The target was a DUF3764 domain-containing protein from Alphaproteobacteria. Its binding site combined a glutamate-rich helical surface with a neighboring strand, and the binder was a nanobody (VHH). All structures and outcomes described here were predictions, with no measured affinities behind them.

Target sequence: MIATFSFKISNSFDEWAAFYDNDISEKKDLLESLSIKPMFRASNVDAPDEVIICWETPNREIIEEFMAQNEANIAQSGHIIESTTLKFFQHS

Starting nanobody: QVQLQESGGGLVQAGGSLRLSCAASGSILSIRNAGWYRQAPGKQRELVAAITISGSTNYANSVKGRFTISRDNAANTVYLQMNSLKPEDTAVYYCNVLVLLRGGEARFYWGQGTQVTVSS

Residues were numbered sequentially along each chain, not by an antibody scheme. In the starting model, the binder's CDR1 and CDR2 loops faced the acidic surface. R32 formed salt bridges with target E61 and E64 while lying against the like-charged target R60, and N33 hydrogen-bonded to the backbone of target E64. T52 and S56 both hydrogen-bonded to target E65, as did framework Y37 to target E71. In CDR3, E105 rested on target T85 and K87, A106 paired its backbone with that of target L86, and F108 nestled among target M67, I81, E82 and T84. This design was the first running best, and each step was made from, and compared with, the running best at that point.

The first step combined S56H in CDR2 with G104W in CDR3, and it ranked far worse. The serine had hydrogen-bonded to target E65, and the glycine had grazed target K87. Both replacements added considerable bulk, which may have been hard to accommodate, but the variant could not be placed reliably on the target.

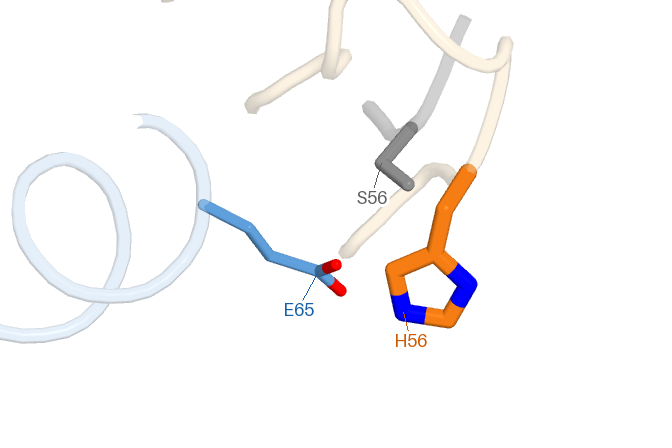
S56H beside target E65, with the old side chain in gray, the new one in orange and the target in blue. Each close-up shows one of several predicted models, with close polar atoms joined by dashes; the text goes by what most predictions agree on, which may be fewer bonds.

T52N with A106W was expected to hurt greatly. T52 had both touched and hydrogen-bonded to target E65, while A106 had held the backbone of target L86. No dependable bound structure emerged, so the effect of losing threonine's branched shape could not be separated from that of adding a large ring beside the strand.

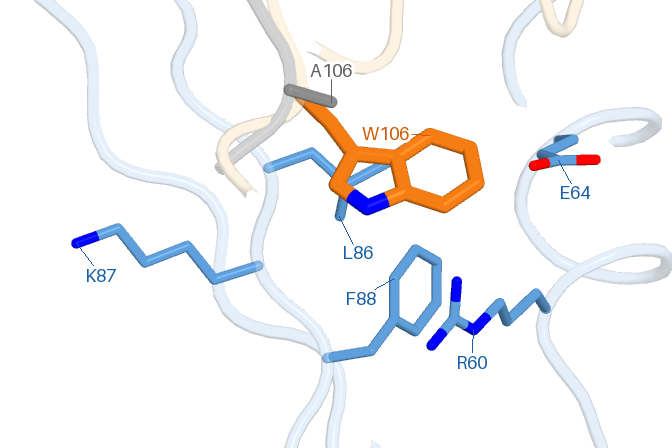
A106W with target R60, E64, L86, K87 and F88.

Next came I53V and A106Y, which ranked lower. The shorter V53 still brushed target E64 but no longer reached E61. Y106 kept the backbone bond, lay against target E64, L86 and F88, and hydrogen-bonded to target R60 and E64. Elsewhere, binder R107 settled on target T85, R32 eased off target R60, and S56 lost its bond to target E65. That lost bond may have offset the tyrosine's gains.

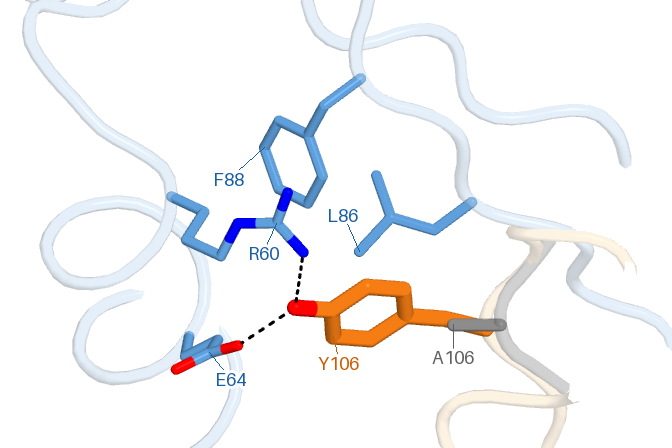
A106Y among target R60, E64, L86 and F88.

The CDR3 pair L100M and G104E was computed to be strongly unfavorable. Residue 100 only skimmed target R60 before and after, whereas E104 gained a salt bridge to it and a backbone bond with target F88. Binder Y37 and W110 also gained packing on target E71 and E82, respectively. However, R32 stopped packing against target R60, and T52 lost its hydrogen bond to target E65, suggesting that the new CDR3 contacts came at a cost to the other loops.

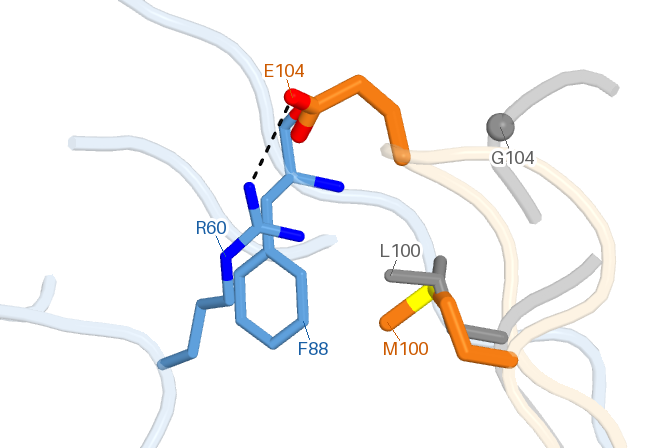
G104E and L100M with target R60 and F88.

S56R together with R107Q ranked about the same, and neither edit was kept. R56 replaced the hydrogen bond to target E65 with a salt bridge, a natural match for a carboxylate. Where R107 had only grazed target T84 and T85, glutamine packed against T85 and hydrogen-bonded to it. Binder R32 also drew back from target R60. These plausible contacts brought no clear net gain.

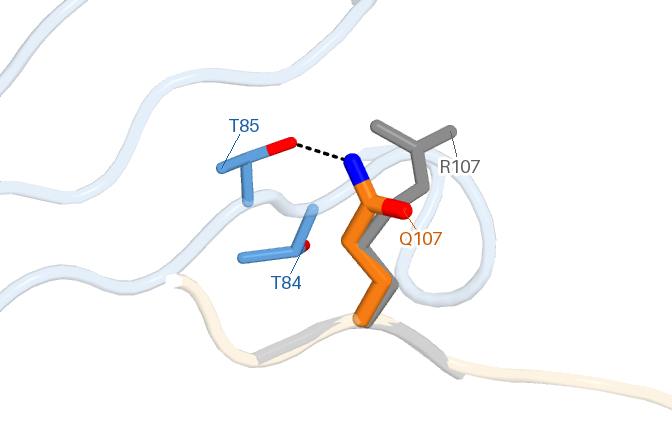
R107Q next to target T84 and T85.

With L100Q and F108M, the design ranked far lower. L100 had been marginal, near target R60, but F108 had covered the patch formed by target M67, I81, E82 and T84. A flexible methionine may have been a poor substitute for a flat ring, although there was no trustworthy model of the complex and the glutamine could also have contributed.

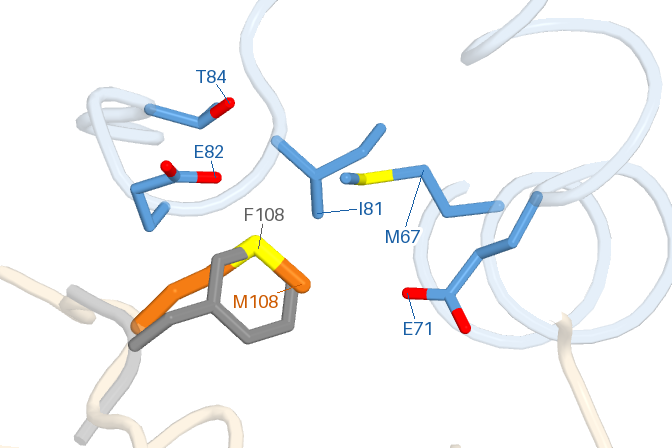
F108M with target M67, E71, I81, E82 and T84.

The step carrying R32N and F108Y ranked much worse. A short, neutral asparagine could not reproduce the salt bridges from R32 to target E61 and E64, while tyrosine preserved the ring that had sat by target I81 and added a hydroxyl. The binding geometry was left uncertain, but on chemical grounds the lost charge was the more drastic change.

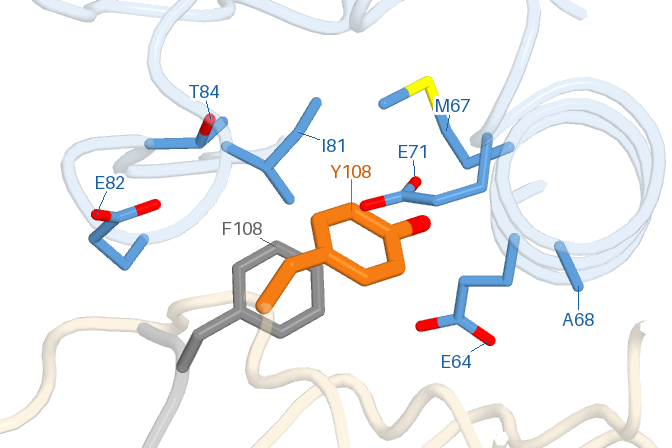
F108Y with target E64, M67, A68, E71, I81, E82 and T84.

N33L and L98F were together expected to hurt badly. L33 exchanged the asparagine's bond to the backbone of target E64 for nonpolar contact with target M67 and A68. F98 pressed on target M67 and L86, which leucine had scarcely reached. Binder Y37 gained packing on target E71, and binder N58 engaged target A68 and Q69, but R32 stopped packing against target R60 and T52 lost its bond to target E65. The added packing apparently did not replace the original polar anchors.

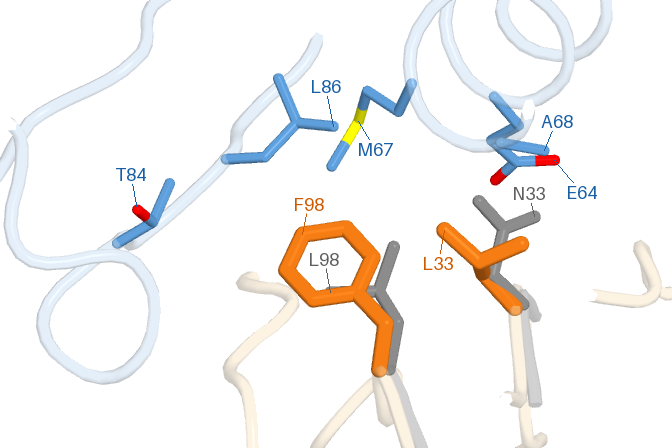
N33L and L98F with target E64, M67, A68, T84 and L86.

Two histidines, N33H and T52H, were computed to be highly unfavorable. H33 lay against target A68 instead of bonding to the backbone of target E64. H52 turned from target E65 to touch E61 and hydrogen-bond to E64, and binder S56 let go of target E65 too. That glutamate thus lost both its CDR2 hydrogen-bond partners, a likely part of the cost.

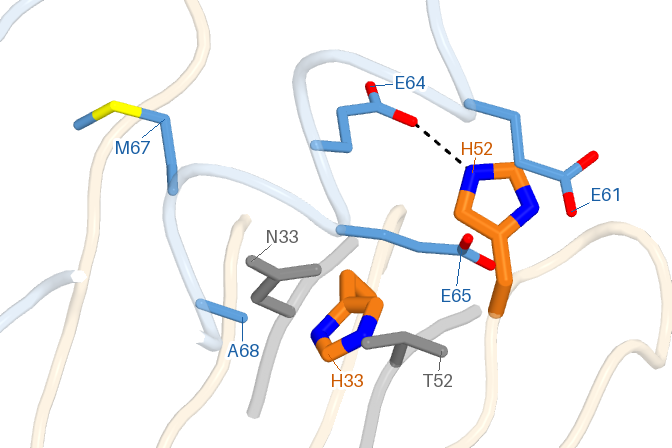
T52H and N33H with target E61, E64, E65, M67 and A68.

Pairing N33R with R107T gave a design that ranked far lower. R33 reached over target A68 to form a salt bridge with E71, on which binder Y37 now also packed, and T107 bonded to the backbone of target T84. The evident loss was N33's hold on target E64, hinting that this short backbone contact mattered more than an extra charge pair.

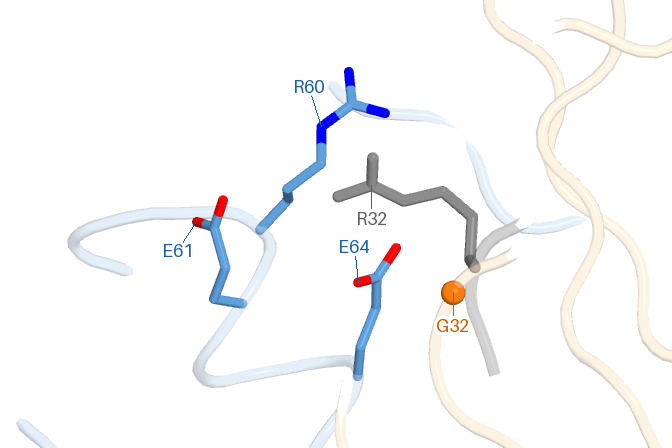
N33R with target E64, M67, A68 and E71.

R32G and S56G ranked far worse. The glycines removed the side chains that had engaged target E61, E64 and E65, and they probably loosened both loops as well. No reliable placement on the target was found, as might be expected when much of the grip on an acidic helix is removed at once.

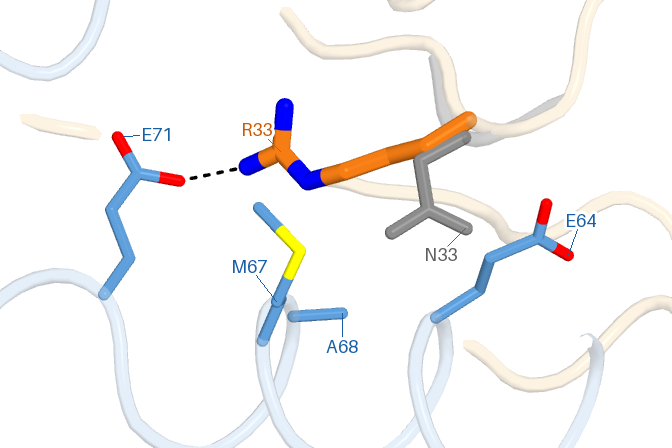
R32G beside target R60, E61 and E64.

The following step, I53L with G104F, was expected to hurt severely. Both original residues had been peripheral, I53 near target E61 and E64 and G104 near target K87. Those light contacts did not explain the result, and the variant gave no convincing complex. One possibility was that CDR3 needed a backbone shape that glycine adopts most easily.

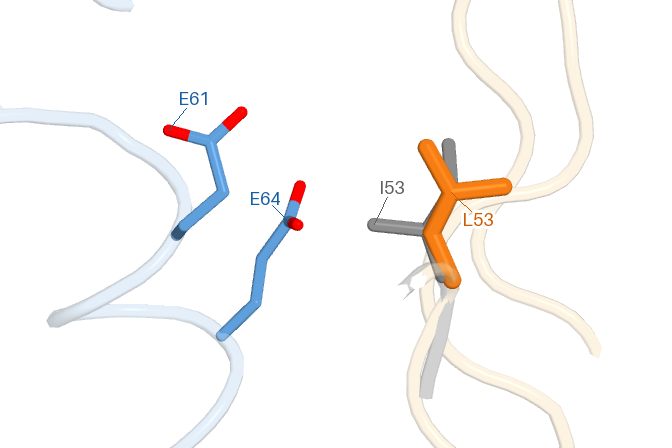
I53L near target E61 and E64.

I53V combined with R107K ranked better, and both edits entered the running best. V53 only brushed target E64, while K107 kept the positive charge and rested on target T85, which arginine had merely grazed. Binder R32 no longer packed against target R60, though the like charges stayed close. A neater fit along the strand may have helped, but neither conservative edit was tested alone.

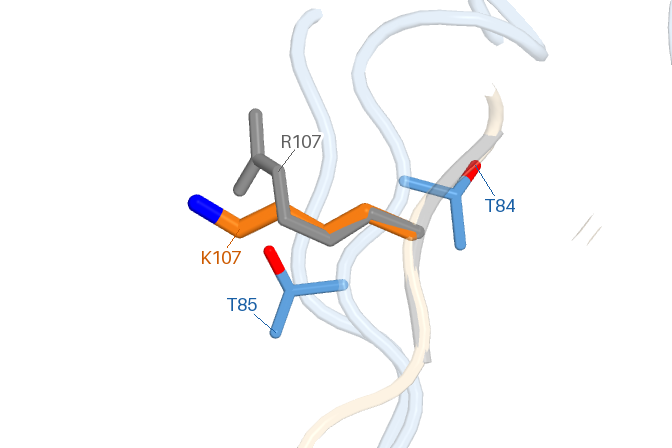
R107K next to target T84 and T85.

On that background, R32S and E105Y were computed to be very unfavorable. Serine gave up the salt bridges to target E61 and E64, and tyrosine replaced an acidic side chain that had lain against target T85 and the positively charged K87. The complex could not be modelled with confidence, as with the earlier variants lacking R32.

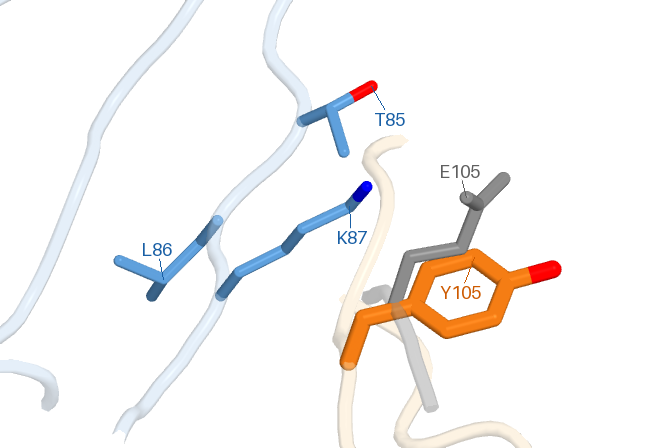
E105Y with target T85, L86 and K87.

S54L with F108Y ranked higher and became the running best, retaining V53 and K107. Serine had hardly reached target E65, whereas L54 lay against both E61 and E65, presumably using the nonpolar stems of those glutamates. Y108 stayed on target I81, E82 and T84 but no longer packed against M67. The credit could not be divided, yet tyrosine was evidently acceptable here, pointing to R32N as the likelier problem in its earlier pairing.

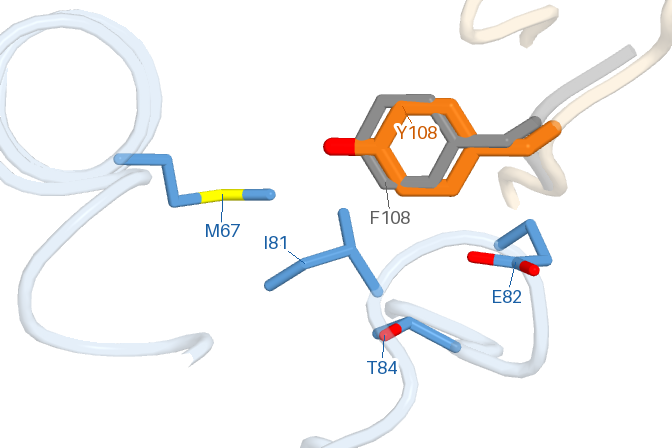
F108Y with target M67, I81, E82 and T84.

T52Y and L98V then ranked much lower. Y52 rested on target A68 and abandoned E65, while V98 lost leucine's faint contact with target M67 and L86. The disturbance spread: binder L54 and S56 both disengaged from target E65, and N33 stopped packing against target E64, although W110 gained contact with target E82. The large ring at position 52 probably pushed CDR2 away from the helix.

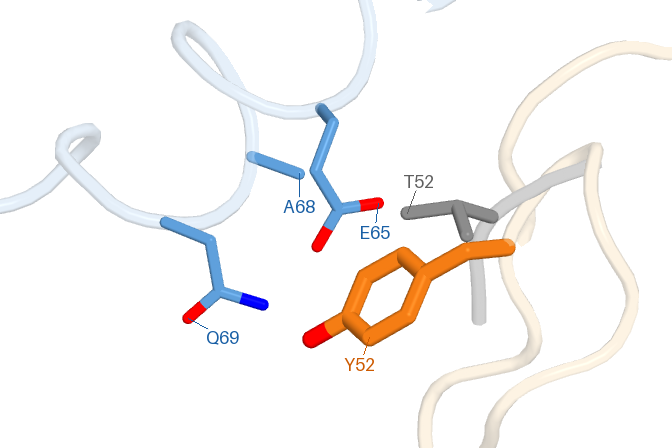
T52Y with target E65, A68 and Q69.

The combination of T52V and E105Q was expected to hurt. Valine resembles threonine in shape but lacks its hydroxyl, and V52 made no hydrogen bond, only skimming target E64, E65 and A68. Binder L54 also slipped off target E65. Q105 kept the packing on target T85 and K87, so the missing hydroxyl seemed the likelier cause, though losing a negative charge near that lysine could have mattered too.

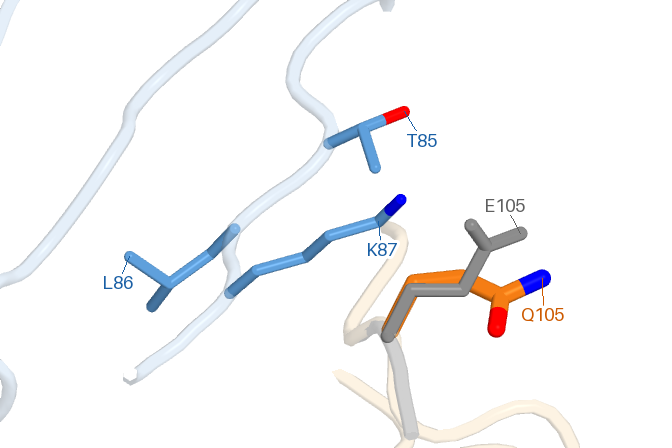
E105Q with target T85, L86 and K87.

S56T and A106Y ranked about level with the running best, which stayed unchanged. T56 preserved the hydrogen bond to target E65. Y106 again kept its backbone pairing, bonded to target R60 and E64, and lay against target E64, L86 and F88. Binder L98, K107 and W110 added contacts with target M67, T85 and E82, respectively. The contacts did not explain why this fuller interface gave no advantage.

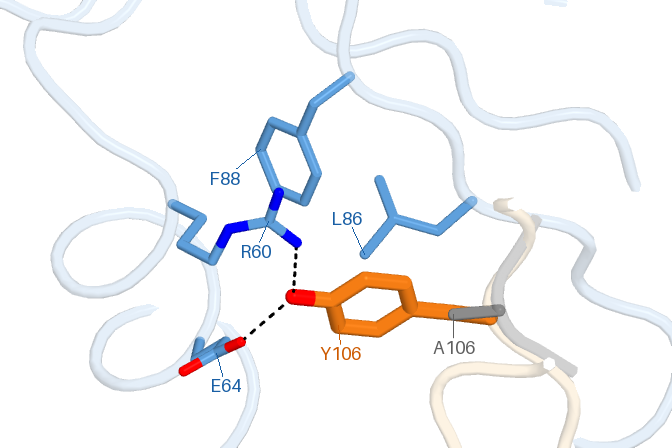
A106Y with target R60, E64, L86 and F88.

The best design overall carried I53V, S54L, R107K and F108Y. It ranked far better than the starting nanobody, and its interface was predicted with confidence.

Final nanobody: QVQLQESGGGLVQAGGSLRLSCAASGSILSIRNAGWYRQAPGKQRELVAAITVLGSTNYANSVKGRFTISRDNAANTVYLQMNSLKPEDTAVYYCNVLVLLRGGEAKYYWGQGTQVTVSS

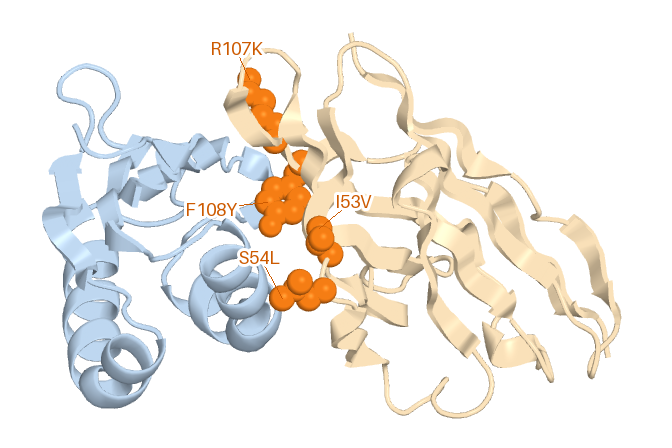
The final complex, with the target in pale blue, the binder in pale orange and the side chains that differ from the start as orange spheres.

Along the target's acidic helix, the predictions favored a binder with well-placed polar anchors: arginine at 32 for target E61 and E64, asparagine at 33 for the backbone of target E64, and a small hydroxyl-bearing threonine at 52 for target E65. Position 56 accepted serine, threonine or arginine in designs where it still engaged that same glutamate. Valine at 53 and leucine at 54 belonged to the favored pairs, with the leucine adding packing beside the anchors. Y37, never edited, supplied the bond to target E71.

Around the strand, the predictions favored keeping the backbone bond from binder 106 to target L86, for which alanine sufficed, along with glutamate at 105, lysine at 107 against target T85, and an aromatic ring at 108 over target I81, E82 and T84. They disfavored designs that replaced R32, N33, T52 or G104, as well as those that altered L98 or L100, although paired edits left each individual contribution uncertain. Above all, they disfavored gaining new contacts at the expense of the hydrogen bonds to target E65.